Designing a small binder for the KH domain of hnRNP K-like protein 2

A tyrosine stands out from one helix of the target, the KH domain of heterogeneous nuclear RNP K-like protein 2 from Lachancea thermotolerans. Near it lie leucines and a methionine, with an arginine and a lysine at the margins. The structures described here are computed, and every effect on binding is a judgement from a predicted interface, not a measurement.

Target sequence: SVTKDVAIPVEYVGALLGRGGNRVSSLRKYTKTKVIVSDEPDEENNRVFTITGNNQNSVKLAETML

Starting binder, 84 residues: MSEEEEVVEALRELLSRYKGAEAIEIKAGGDGPAGFKGDVEPLPPIARRFVEALQRINEVDLPEEAREEFLRFLREDLERALAQ

The binder meets this site with its second and third helices. Each trial makes one or more substitutions in the incumbent, the best design so far, and is compared with it.

Trial 1. With I57N and A66L, does the binder still hold onto the target as well as before?

Result: No, it is predicted to hold on far less well. Binder Ile57 lies against target Met65, and binder Ala66 against target Tyr30, but the variant has no reliable placement. Asparagine brings polarity to a greasy contact and leucine may crowd the tyrosine, so either could be responsible.

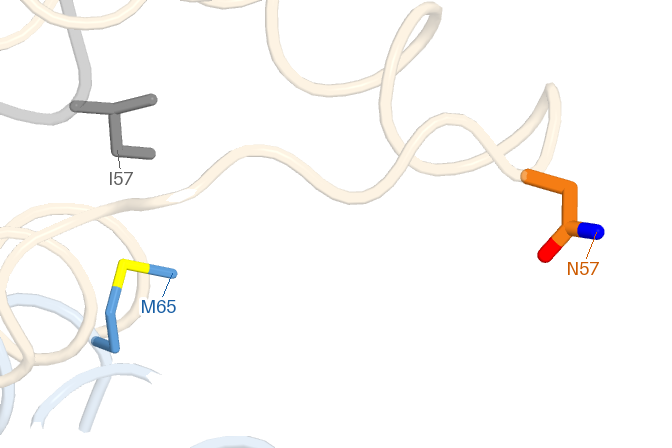
I57N laid onto the earlier pose near target Met65, with the old side chain gray, the new one orange and target residues blue. Here and below, any dashes link polar atoms that lie close in one sampled model; some don't hold up in repeat predictions, and the text doesn't count them.

Trial 2. Can you order R56S with L74M without worrying about losing binding?

Result: No, predicted binding drops sharply. In the incumbent, Arg56 rests along target Lys60 and Leu61, while Leu74 only grazes target Met65. The variant finds no dependable fit. Serine may be too short to cover arginine's patch, though the two substitutions cannot be separated.

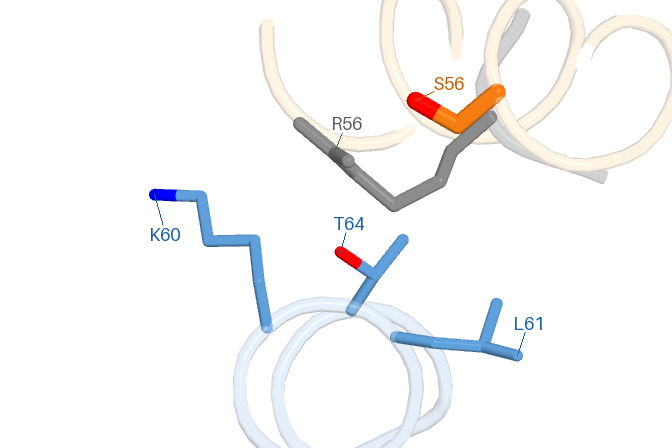
R56S laid onto the earlier pose, with target Lys60, Leu61 and Thr64.

Trial 3. What verdict would you give F70I?

Result: Strongly unfavourable in the prediction. Binder Phe70 sits at the heart of the site, among target Leu27, Tyr30, Thr31, Leu61 and Met65. With isoleucine there, the docking becomes uncertain. In these surroundings, the smaller, branched side chain may not fill the ring's place.

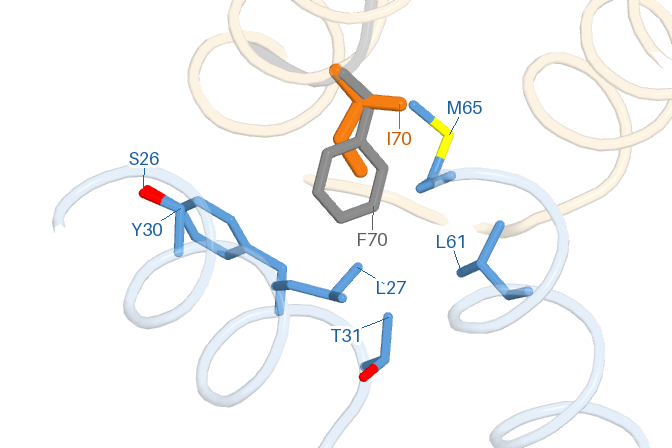
F70I laid onto the earlier pose, with target Leu27, Tyr30, Thr31, Leu61 and Met65.

Trial 4. Is the F73L variant worth pursuing?

Result: No, it is expected to bind much worse. Binder Phe73, a helical turn beyond Phe70, leans on target Arg23 and Ser26. The leucine variant cannot be placed with confidence, perhaps because this arrangement of the helices relies on the broader ring.

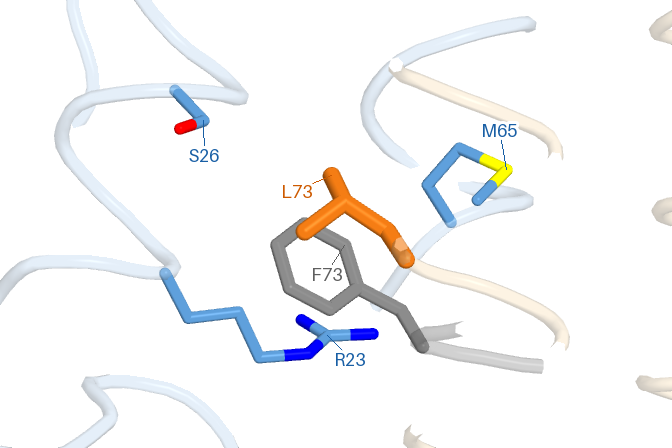
F73L with target Arg23, Ser26 and Met65.

Trial 5. Does the V60A variant keep its hold on the target?

Result: Yes, and the predicted hold is better. Alanine keeps the contact that binder Val60 made with target Leu61, and binder Arg56 now reaches target Thr64. A smaller side chain, and one better suited to a helix, may let the second helix settle more comfortably. V60A joins the incumbent.

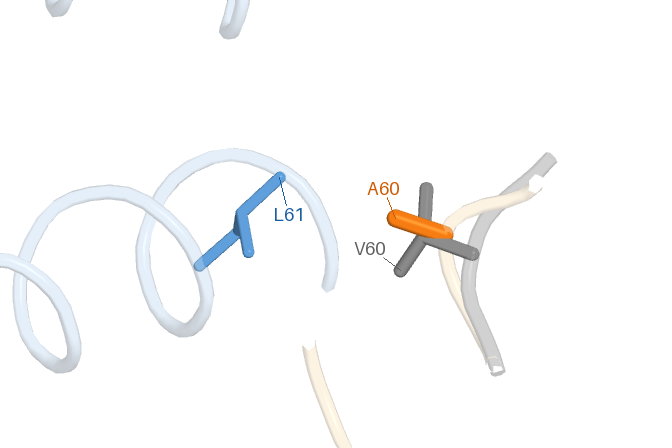
V60A with target Leu61.

Trial 6. With Ala60 in place, can you safely order F70I?

Result: No, computed binding falls steeply. Binder Phe70 still fills the nonpolar patch between target Tyr30 and Leu61, and replacing it again leaves no clear binding mode. Trimming position 60 does not make up for the ring.

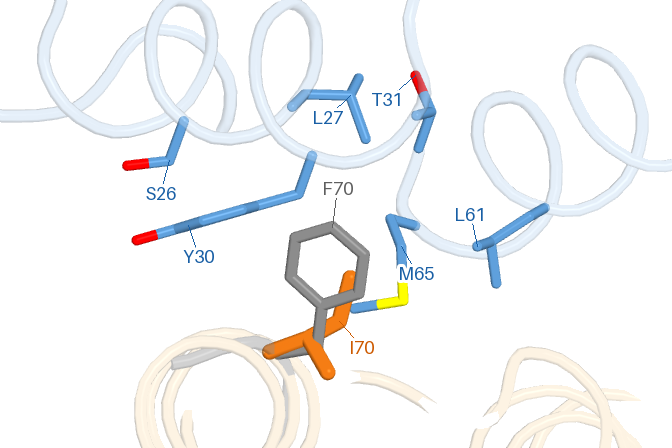
F70I laid onto the earlier pose, with target Leu27, Tyr30, Thr31, Leu61 and Met65.

Trial 7. What is your verdict on E59K?

Result: Neutral; predicted binding is about flat. Neither glutamate nor lysine at this position in the binder's second helix makes a lasting target contact, which probably explains why reversing the charge matters little. Binder Arg49 gains a hydrogen bond to the backbone of target Thr64, without clear benefit. The incumbent stays.

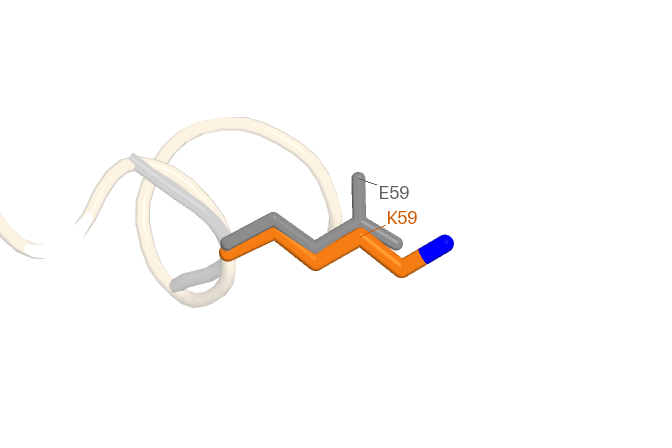
E59K, with no target residue close enough to draw.

Trial 8. Is R49K worth pursuing?

Result: Not for binding, which is predicted to be essentially unchanged. Binder Arg49, in the second helix, hydrogen-bonds to the backbone of target Leu66, and lysine does likewise. Both are long, flexible donors, so they appear interchangeable here. Arg49 is kept.

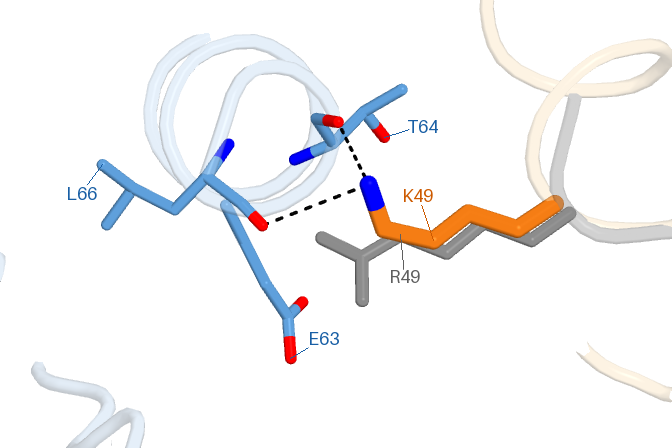
R49K with target Glu63, Thr64 and Leu66.

Trial 9. Does a binder with I57P and E76F hold on as well as before?

Result: No, its modelled hold is far weaker. Binder Ile57 contacts target Met65 and binder Glu76 just brushes target Arg23, whereas the variant has no settled position. Proline tends to break helices, making it the likelier culprit, but the added phenylalanine could contribute.

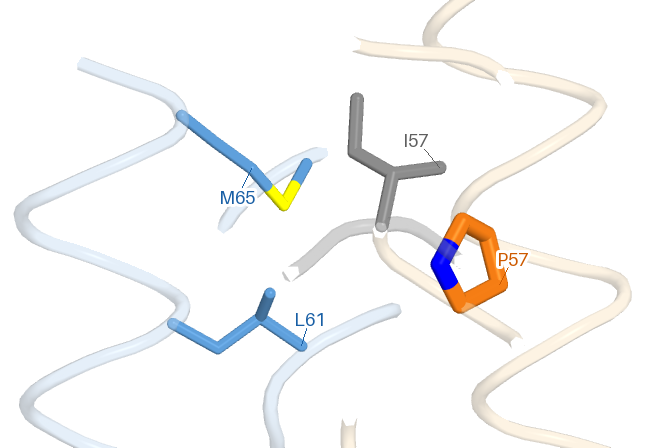
I57P with target Leu61 and Met65.

Trial 10. Can you order F73E without risking binding?

Result: No, a large loss is predicted. Binder Phe73 now touches target Met65 as well as Arg23 and Ser26. Glutamate might seem a good partner for the arginine, yet no trustworthy complex emerges. Putting a charge into a partly nonpolar contact probably costs more than it returns.

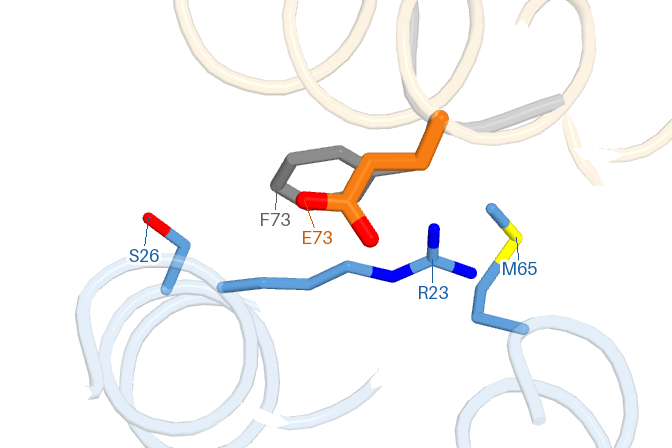
F73E laid onto the earlier pose, with target Arg23, Ser26 and Met65.

Trial 11. How would you judge R56M?

Result: Neutral; expected binding hardly moves. Binder Arg56 lies along target Lys60 and Thr64 and hydrogen-bonds to the threonine, but puts its positive charge near the lysine's. Methionine sheds both the bond and the repulsion while touching target Lys60, Leu61 and Thr64, and binder Ala60 loses target Leu61. The gains and losses may cancel, and Arg56 stays.

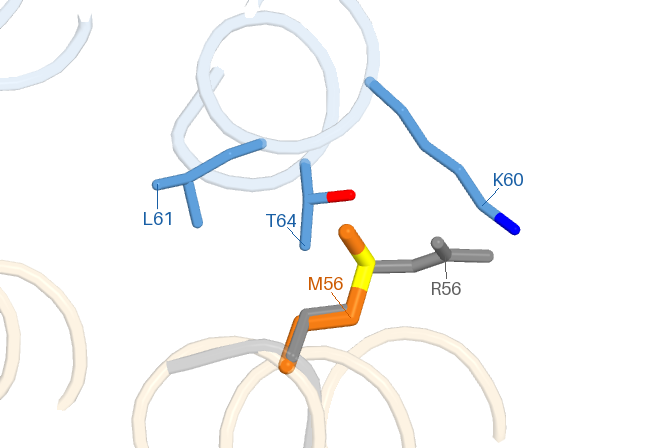
R56M with target Lys60, Leu61 and Thr64.

Trial 12. Is the A66G variant worth pursuing?

Result: Yes, it is predicted to bind better. Binder Ala66 rested against target Tyr30, which glycine scarcely reaches. Binder Pro63 now meets that ring, while binder Glu69 gives up its hydrogen bond to target Ser26. Glycine usually destabilizes a helix, but removing the methyl group may give the tyrosine useful room. A66G is carried forward alongside V60A.

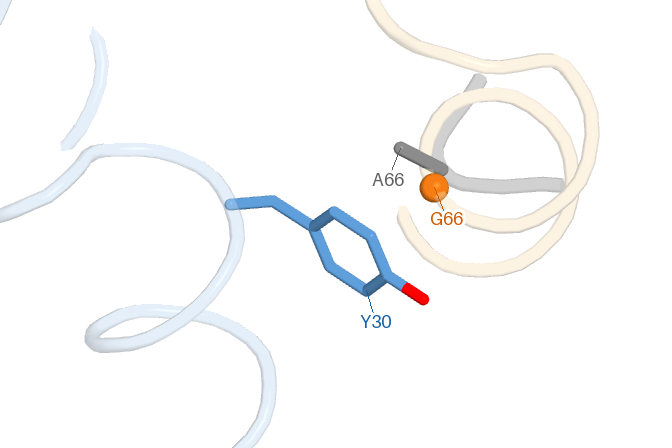
A66G with target Tyr30.

Trial 13. Does the R56E variant hold onto the target as well as the incumbent?

Result: No, the predicted hold is much poorer. Like arginine, glutamate touches target Lys60 and Thr64 and hydrogen-bonds to the threonine, and it removes the like-charge pairing. Binder Ala60 loses target Leu61, but that also happened with R56M at no evident cost. The contacts do not explain this drop.

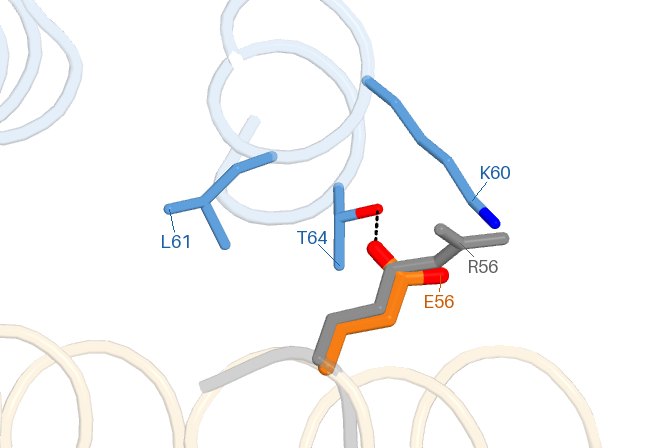
R56E with target Lys60, Leu61 and Thr64.

Trial 14. Can you order F73L with L78I and count on keeping binding?

Result: No, binding is predicted to drop. Binder Leu73 keeps target Arg23 but loses the phenylalanine's contacts with Ser26 and Met65, and position 78 stays off the interface. Elsewhere, binder Leu62 replaces Ala60 against target Leu61, and binder Glu69 regains its bond to target Ser26. Thinner coverage at position 73 may be the cause, though L78I could act through the fold.

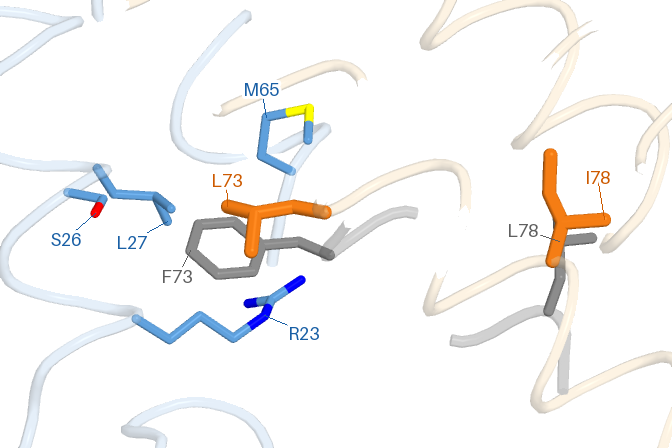
F73L and L78I, with target Arg23, Ser26, Leu27 and Met65.

Trial 15. What verdict does Y18F deserve?

Result: Neutral; computed binding stays about level. Binder Tyr18 sits in a loop and makes no persistent contact with the target, and neither does phenylalanine. The hydroxyl seems to have no job in binding, and the incumbent stands.

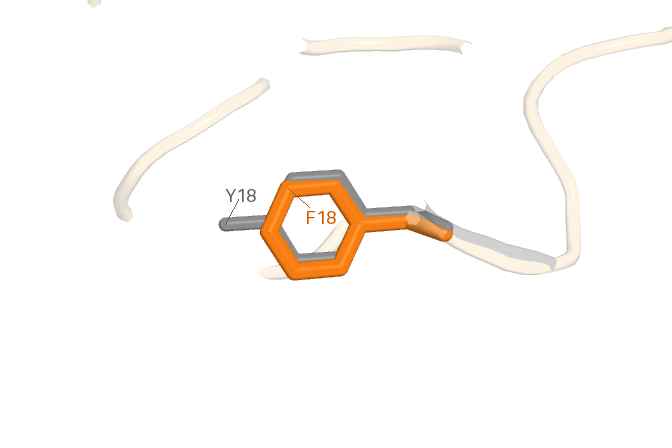
Y18F, with no target residue near enough to draw.

Trial 16. Is R49W with F70I worth pursuing?

Result: No, it is predicted to bind far worse, and its placement is uncertain. The pair removes both the arginine that bonds to the backbone of target Leu66 and the ring at the centre of the site. F70I alone was costly in earlier designs, so tryptophan need not be to blame.

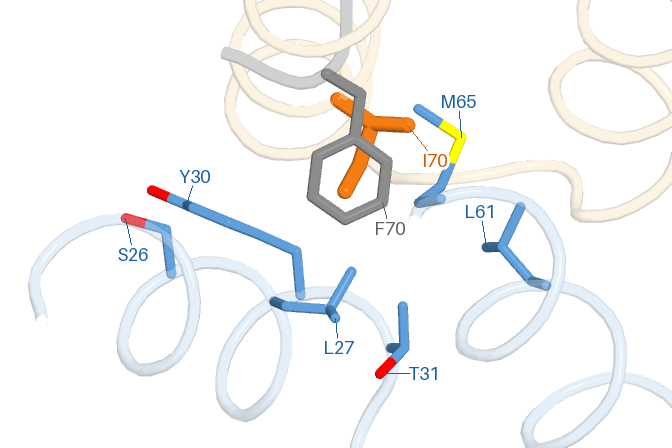
F70I with target Leu27, Tyr30, Thr31, Leu61 and Met65.

Trial 17. With F70I and F73L together, does the binder hold on as well as before?

Result: Yes, and it is predicted to hold on better. Binder Ile70 keeps target Leu27, Tyr30, Leu61 and Met65, giving up Thr31. Binder Leu73 keeps target Arg23 and Ser26, giving up Met65. Binder Arg56 and Ile57 now reach target Leu61, Arg56 escapes the charge of target Lys60, and binder Arg49 adds a bond to the backbone of target Thr64. Binder Ile57 leaves target Met65, and binder Pro63 leaves target Tyr30.

Each substitution was previously part of a loss. Shrinking both rings may let the helices reseat where shrinking one leaves an uneven surface. Neither was tried alone with Gly66, so that background may matter too. Both enter the incumbent.

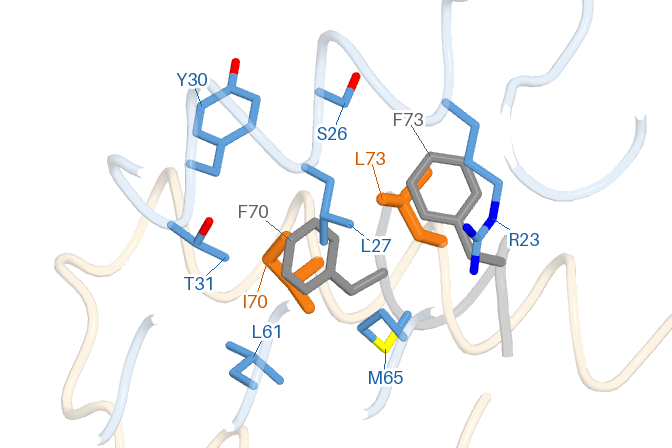
F70I and F73L, with target Arg23, Ser26, Leu27, Tyr30, Leu61 and Met65.

Trial 18. Can you order D77W without worrying about binding?

Result: No, expected binding falls heavily. Binder Asp77, in the third helix, forms a salt bridge with target Arg23. Tryptophan lies against target Met65 instead, and binder Glu65 loses touch with target Tyr30. The new nonpolar contact apparently cannot replace the charge pair, and its bulk may shift the helix.

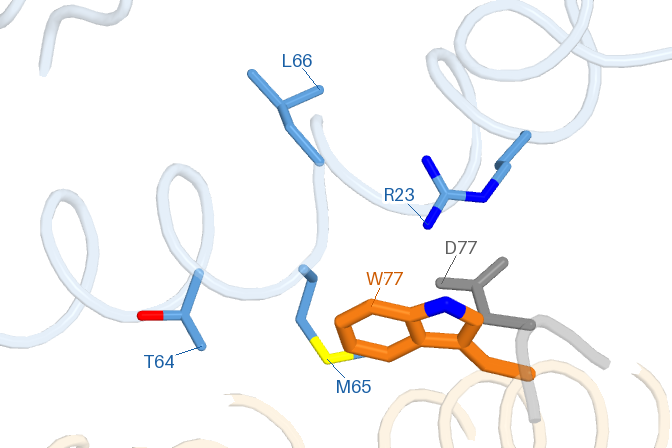
D77W with target Arg23, Thr64, Met65 and Leu66.

Trial 19. What verdict would you give G35V with R56M?

Result: Very unfavourable; predicted binding goes well down. Binder Met56 still covers target Lys60, Leu61 and Thr64, but lacks arginine's hydrogen bonds to Thr64 and the Lys60 backbone. Binder Arg49 loses its backbone bonds to the target, and binder Glu59 its bond to target Asn57. New contacts from binder Glu65 to target Tyr30 and binder Leu74 to target Met65 do not compensate. R56M was neutral earlier, so either arginine now matters more or Val35, in a strand away from the interface, strains the fold.

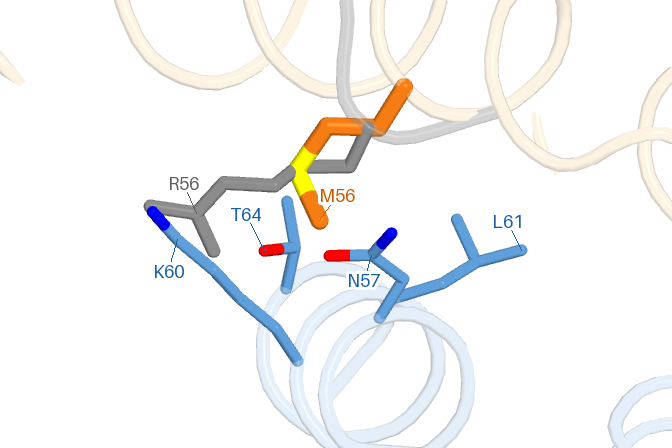
R56M with target Asn57, Lys60, Leu61 and Thr64.

The best design overall comes from trial 17 and carries V60A, A66G, F70I and F73L. It is predicted to bind far better than the start, with a confidently modelled interface.

Final binder: MSEEEEVVEALRELLSRYKGAEAIEIKAGGDGPAGFKGDVEPLPPIARRFVEALQRINEADLPEEGREEILRLLREDLERALAQ

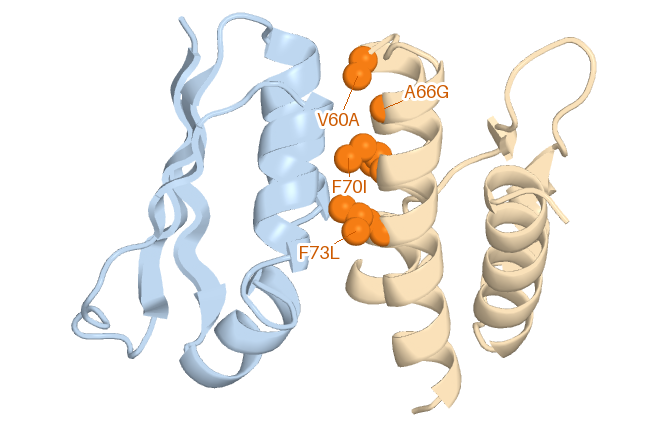
The final complex, with the target pale blue, the binder pale orange and side chains that differ from the start as orange spheres.

For this target, the predictions favor a nonpolar centre with polar edges. Binder position 70 covers target Leu27, Tyr30, Leu61 and Met65, while position 73 covers Arg23 and Ser26. Isoleucine and leucine do best there as a pair, and replacing just one phenylalanine fared badly. Around target Leu61, the predictions favor isoleucine at binder position 57 and a small alanine at 60. Beside target Tyr30, they favor glycine at binder position 66, with binder Glu65 and Glu69 lying against the ring.

At the edges, they favor binder Asp77 opposite target Arg23, arginine at binder position 56 along target Lys60 and Thr64, and a long hydrogen-bond donor at binder position 49 reaching the backbone near target Leu66. They argue against glutamate at binder positions 56 and 73 and tryptophan at 77. On the weaker evidence of paired substitutions, they also discourage serine at 56, asparagine or proline at 57, and bulk at 66.